# Side-chain swaps in a minibinder for a transketolase C-terminal domain-containing protein

The target, a transketolase C-terminal domain-containing protein or possibly one domain of it, has this sequence: MLDLSKADVVKEGEHVTAVAWGTQVHRVLRAAELVAAEGVSVEVIDLQTIAPWDVDTVAASVRKTGRLLVSHEAQQTMGFAAEVAAAIQEKCFFSLEAPIKRVTGYDTPFPLAYEPFYLPNEWKLADAMRELKAH

The 66-residue minibinder starts as: QDLSDEEYERYKRRLQRMRFEYKKEGRIEEFEAYLEEEAKSDDARVREVAEQFLEQVRRYLRRARQ

Predicted structure:
Amino acid sequence: MLDLSKADVVKEGEHVTAVAWGTQVHRVLRAAELVAAEGVSVEVIDLQTIAPWDVDTVAASVRKTGRLLVSHEAQQTMGFAAEVAAAIQEKCFFSLEAPIKRVTGYDTPFPLAYEPFYLPNEWKLADAMRELKAH
Amino acid sequence: QDLSDEEYERYKRRLQRMRFEYKKEGRIEEFEAYLEEEAKSDDARVREVAEQFLEQVRRYLRRARQ
């Protein structure tokens, strides 16, 4: 009955599972909307908590889509992102149709003069979604 | 004689790499045929792995044909 924390499927999709937590969820959702116009259907999962995290919800999504993108903060969450990837690689081994991809939310943006730095990671996320779909 | 545990894990990983490469090259139907031959193996673990990959490859092909 009482449920401390479960992952939340905030956007349903069929082609790619994208997992994020915290403020990264907003960037992933924006990237998913960009690629939706191109026919790429992304399921977006907000983990909500990382200790413990909801392995079962993510695994169920990956069994459906065959493709996983983990969006994470660069060095601050690198170990946890690796844990997610390792767990899904094990649980969903036969279901994976592409290598698991990890993309940070703070990677350097495309070099444009005077452009604010808070835009660039959704473009990198969108590119990763396109690449995963194409496998 | 059936694969050892170590050989079993190497086989699974090798087939997964092949699956990704064949799919990337647009040759997934050739990989399907390869798996069909592997599924005839006298080794029960080879049959098990090959059949698991076959299920996924065939599911992929059905989706692609729509």

The site centers on a stretch of the target running from helical F93, F94 and S95 into a loop, L96 to P99. Target residues R63 to R67 and H135 lie nearby. The starting binder approaches with helices 1 and 3, setting K12, Q16, Q52, F53 and Q56 against the target's aromatic pair, and R19, F20, K23 and its own R63 around target E97.

Every structure and effect on binding here is a prediction, not a measurement. Each step makes one swap in the template, meaning the best design up to that point.

## Step 1: F to I at position 20

The swap is predicted to destabilize the complex. Binder F20, on helix 1, lies against target E97, A98 and P99, whereas the isoleucine variant cannot be placed reliably. A short, branched side chain probably covers this loop less well than a flat ring. F20 stays.

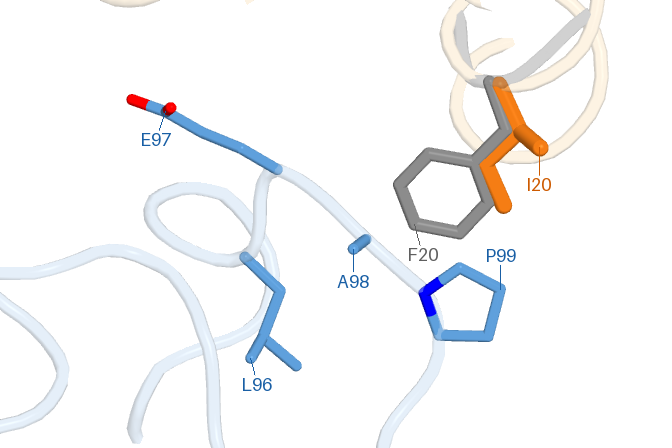
F to I at position 20, laid onto the template's pose near target L96 to P99, with the old side chain gray, the new one orange and target residues blue. Throughout, dashed lines are the polar contacts of just the one model drawn; the text goes by what most predictions agree on, which may be fewer bonds.

## Step 2: Y to F at position 60

This variant ranks about level with the template. On helix 3, binder Y60 only grazes target R67, E97 and H135. Phenylalanine grazes E97 alone, while binder F20 picks up target L96. The hydroxyl seems to matter little at this stage, and the template keeps Y60.

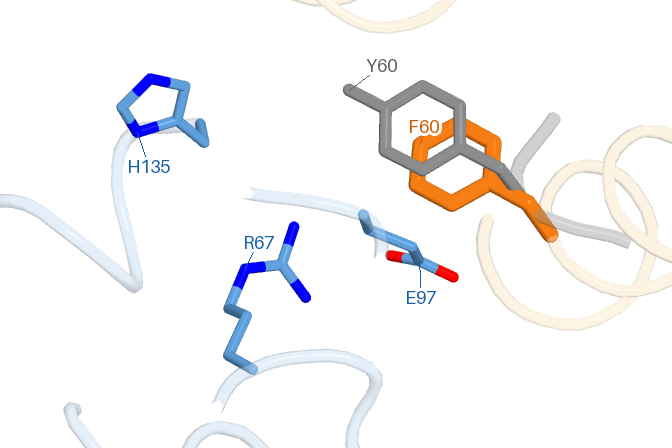
Y to F at position 60, with target R67, E97 and H135.

## Step 3: Q to L at position 52

Leucine here ranks worse. Binder Q52, on helix 3, rests against target F94, so a hydrophobic replacement might look attractive, yet the variant has no dependable docked position. An aromatic neighbor does not guarantee that a greasier side chain will fit. The swap is dropped.

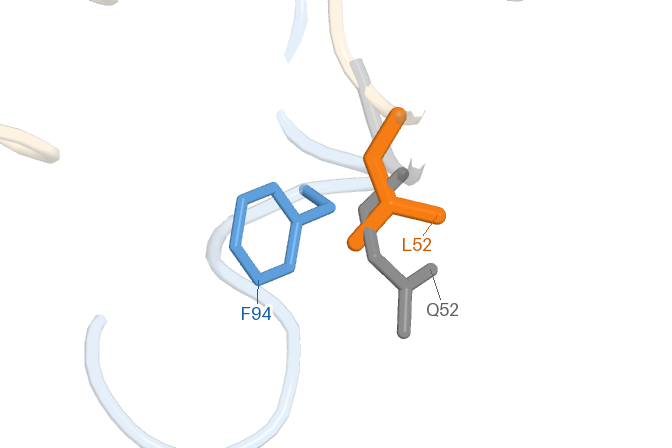
Q to L at position 52, beside target F94.

## Step 4: Q to T at position 52

Threonine also ranks worse, and again the binder's placement is uncertain. It is polar like glutamine, but shorter and branched. Taken with leucine, this suggests that the spot beside target F94 suits a longer, flexible side chain with a polar tip. Q52 remains.

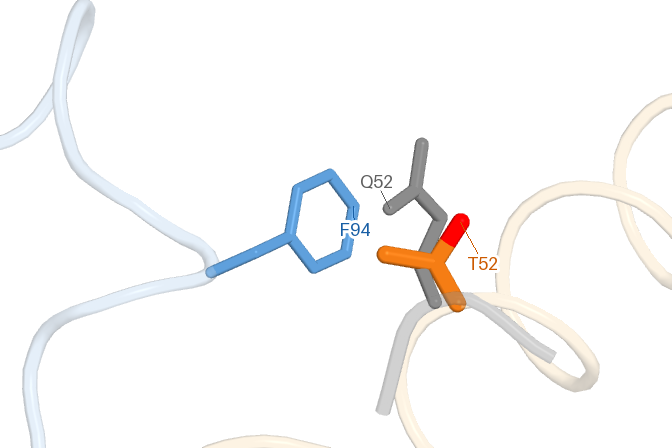
Q to T at position 52, beside target F94.

## Step 5: R to M at position 63

Methionine is predicted to destabilize the complex. Binder R63, on helix 3, forms a salt bridge with target E97, though it also sits near the like charge of target R67. A neutral side chain removes both attraction and repulsion, and no clear binding arrangement emerges. The attraction appears to count for more, and arginine stays.

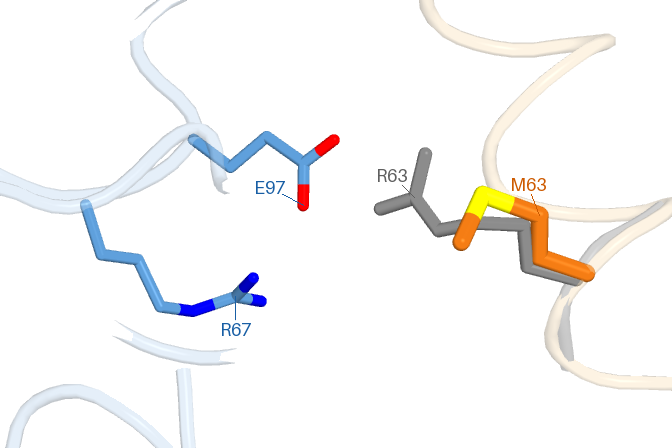
R to M at position 63, laid onto the template's pose, with target R67 and E97.

## Step 6: R to F at position 19

The variant ranks far better. Binder R19, on helix 1, hydrogen-bonds to the backbone of target F94 and L96 and leans on E97. Phenylalanine gives up those bonds and only brushes L96 and E97.

The gains appear elsewhere: binder Q56 now bonds to the backbone of the same two target residues, and binder F20 reaches L96. The ring may let its neighbors settle more favorably, since its own contacts hardly explain so large an effect. F19 enters the template.

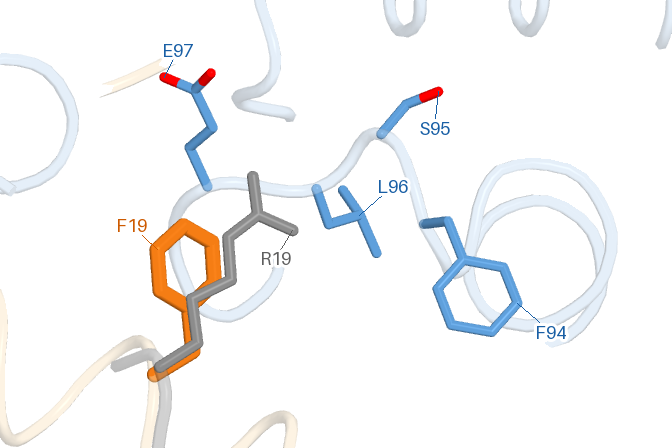
R to F at position 19, with target F94, S95, L96 and E97.

## Step 7: F to Y at position 20

Adding this hydroxyl is predicted to destabilize the complex greatly. Binder F20 now covers target L96 through P99, but with tyrosine the binder finds no convincing placement. The ring may fit too snugly to accept an extra polar group. Since isoleucine also fares poorly, both shape and nonpolar character seem important, and F20 is retained.

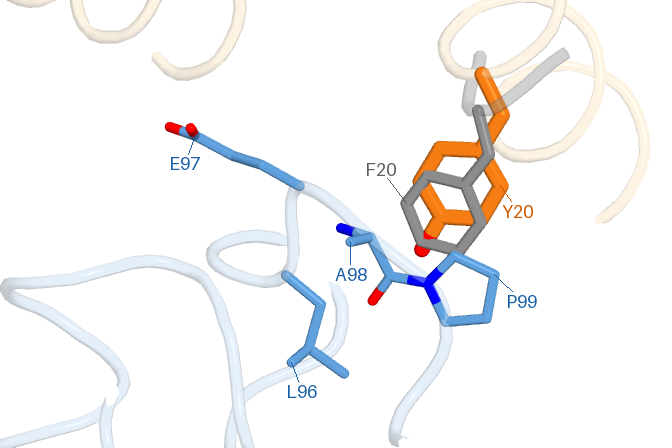
F to Y at position 20, with target L96, E97, A98 and P99.

## Step 8: F to A at position 19

Alanine ranks far worse. Binder F19 makes only glancing contact with target L96 and E97, yet trimming it to a methyl group leaves the docking unresolved. Its bulk may support neighboring side chains or the binder's fold. Light contact with the target does not make a residue dispensable, and F19 stays.

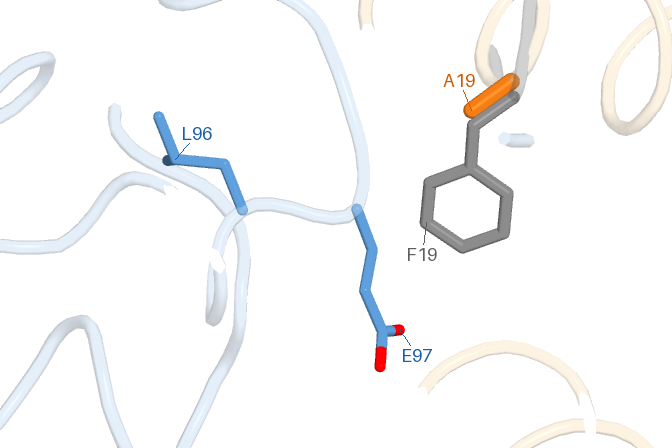
F to A at position 19, laid onto the template's pose, with target L96 and E97.

## Step 9: K to S at position 23

Serine is predicted to stabilize the complex. In the template, binder K23 on helix 1 hydrogen-bonds to the backbone of target E97 and H135, but brings its positive charge close to target R67. S23 keeps a hydrogen bond to H135 without that repulsion.

The backbone of binder F20 also gains a bond to H135, and binder Y60 settles against E97. A small, neutral side chain plausibly lets this edge close up. S23 is carried forward.

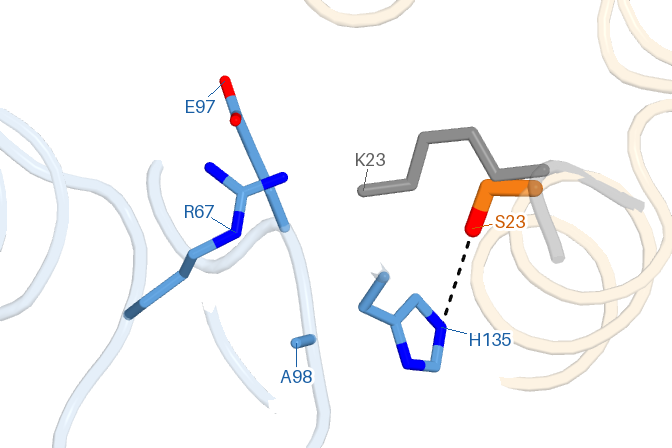
K to S at position 23, with target R67, E97, A98 and H135.

## Step 10: F to I at position 20

On the updated template, isoleucine ranks far worse. Binder F20 here combines its cover of target L96 to P99 with a backbone hydrogen bond to H135. As in step 1, the variant cannot be positioned with any certainty, so the changes at 19 and 23 do not appear to relieve the need for the ring. F20 remains.

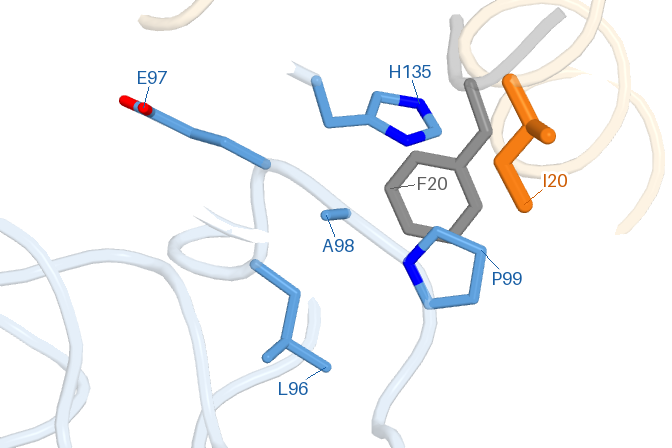
F to I at position 20, laid onto the template's pose, with target L96 to P99 and H135.

## Step 11: Q to L at position 56

A large stabilization of the complex is predicted for this swap. Binder Q56, on helix 3, touches target F94 and hydrogen-bonds to the backbone of F94 and L96. Leucine cannot make those bonds, but nestles against F94, S95 and E97.

Binder K12 also gains contact with F94, and binder R59 bonds to the backbone of target R63 and K64. Burying a nonpolar side chain here probably repays the lost bonds. The same swap ranks worse at position 52, so local geometry matters. L56 joins the template.

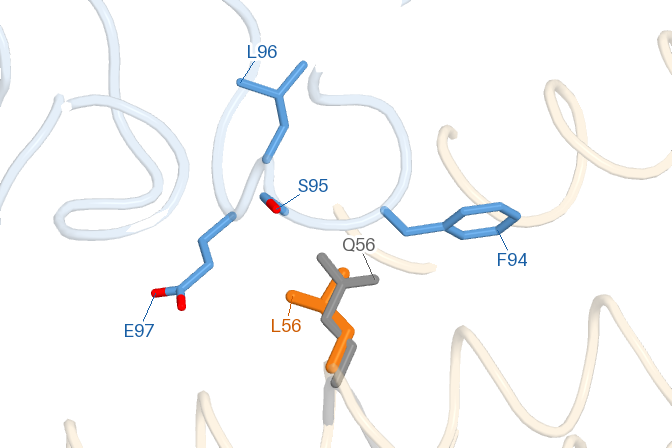
Q to L at position 56, with target F94, S95, L96 and E97.

## Step 12: R to Y at position 63

With tyrosine, the design ranks far worse. Binder R63 now hydrogen-bonds to the backbone of target K64 and T65, lies along T65 and E97, and retains its salt bridge to E97. The variant yields no trustworthy docking. Like methionine, tyrosine lacks the positive charge, which is the likely common cause. Arginine is kept.

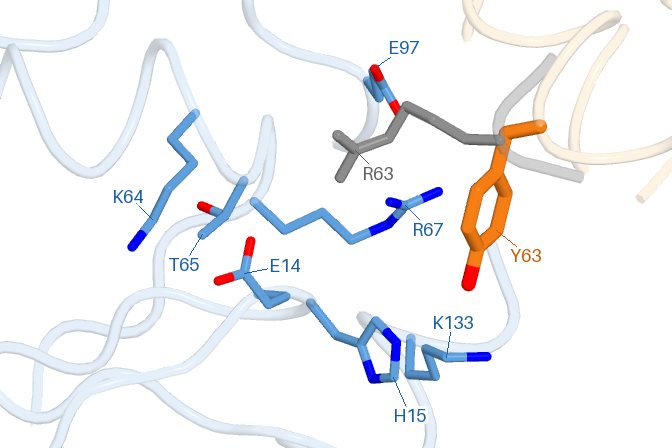
R to Y at position 63, laid onto the template's pose, with target residues including K64, T65, R67 and E97.

## Step 13: K to Y at position 24

This swap is predicted to destabilize the complex. On helix 1, both lysine and tyrosine touch target H135, so little changes locally. Farther away, binder L56 loses contact with target F94, and binder R63 no longer lies along E97. The ring may nudge the binder out of its closest fit. K24 stays.

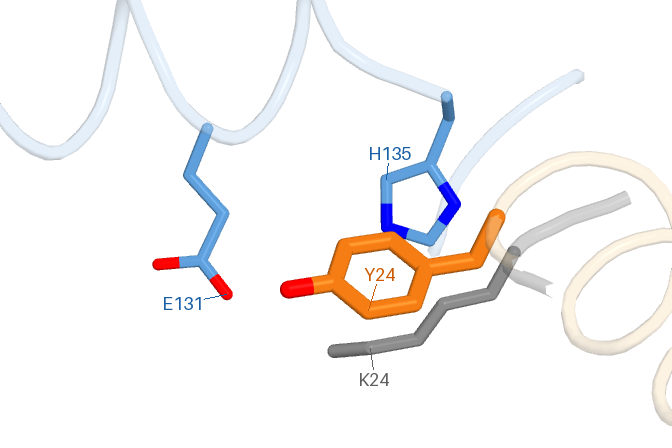
K to Y at position 24, with target E131 and H135.

## Step 14: R to K at position 63

Lysine leaves the ranking essentially unchanged. It preserves the salt bridge and close contact with target E97 and the bond to the T65 backbone, still near the like charge of target R67. The bond to target K64 and the packing against T65 disappear, as does binder L56's contact with F94.

Set beside methionine and tyrosine, this points to positive charge as the main requirement. The template retains arginine.

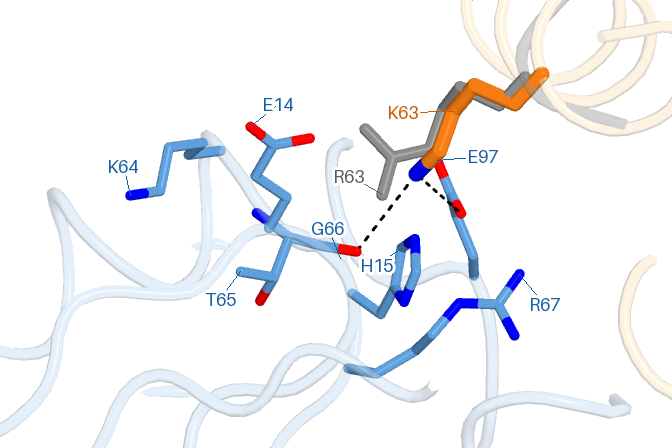
R to K at position 63, with target residues including K64, T65, R67 and E97.

## Step 15: F to T at position 53

Threonine is predicted to destabilize the complex severely. Binder F53, on helix 3, sits against target F93 and F94, while T53 makes no consistent contact with the target. The binder shifts, with its R59 losing the bond to target K64 and its R63 losing packing against T65 and E97. The aromatic cluster seems to hold the whole interface in register, and F53 is kept.

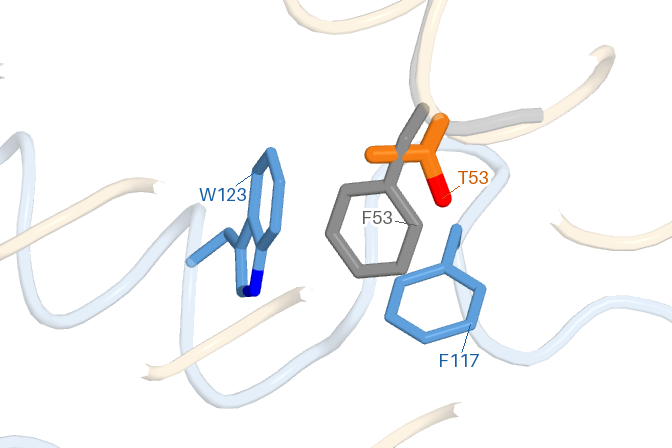
F to T at position 53, with the old binder laid onto the new pose and target F117 and W123 drawn.

## Step 16: K to Y at position 12

The tyrosine variant ranks far worse. Binder K12, on helix 1, lies across target F93 and F94, and replacing it leaves the binding geometry in doubt. Lysine's flexible carbon chain can follow aromatic faces while its charge stays exposed, which a rigid ring may be unable to imitate. K12 stays.

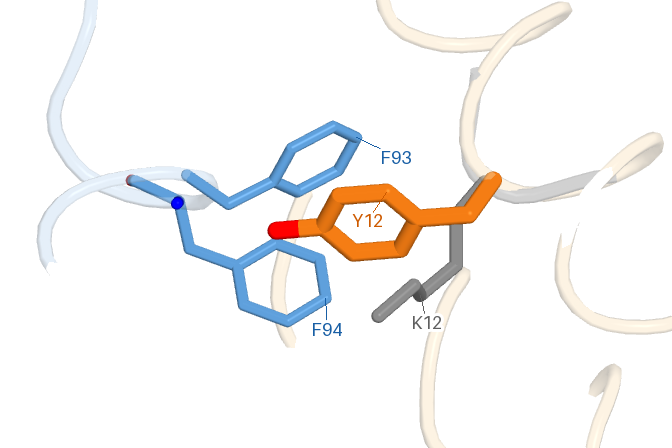
K to Y at position 12, laid onto the template's pose, with target F93 and F94.

## The resulting design

The best design overall is the template from step 11: QDLSDEEYERYKRRLQRMFFEYSKEGRIEEFEAYLEEEAKSDDARVREVAEQFLELVRRYLRRARQ

It carries R to F at position 19, K to S at position 23 and Q to L at position 56. It ranks far better than the start, and its interface is predicted with confidence.

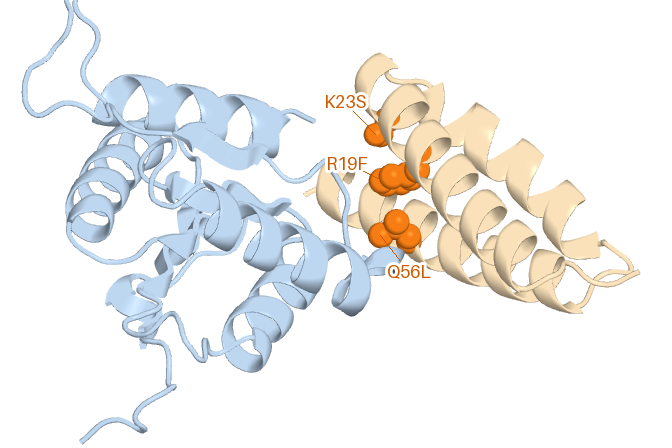
The whole final complex, with the target pale blue, the binder pale orange and side chains that differ from the start as orange spheres.

## What this target wants from a binder

Around target F93 and F94, the predictions favor phenylalanine at binder position 53, leucine at 56, and the flexible K12 and Q52. Along the target's L96 to P99 loop they favor phenylalanine at 20, with another at 19, which rests against E97 in the final model.

Target E97 is best served by a positive charge at binder position 63, either arginine or lysine, and binder R59 adds a salt bridge to it in the final design. Near target R67 and H135, small, neutral serine is preferred to lysine at binder position 23, while position 60 accepts tyrosine or, where tested, phenylalanine.

The predictions argue against shrinking the rings at 19 and 53, putting isoleucine or tyrosine at 20, or neutralizing 63. They also disfavor tyrosine at 12 or 24, and leucine or threonine at 52.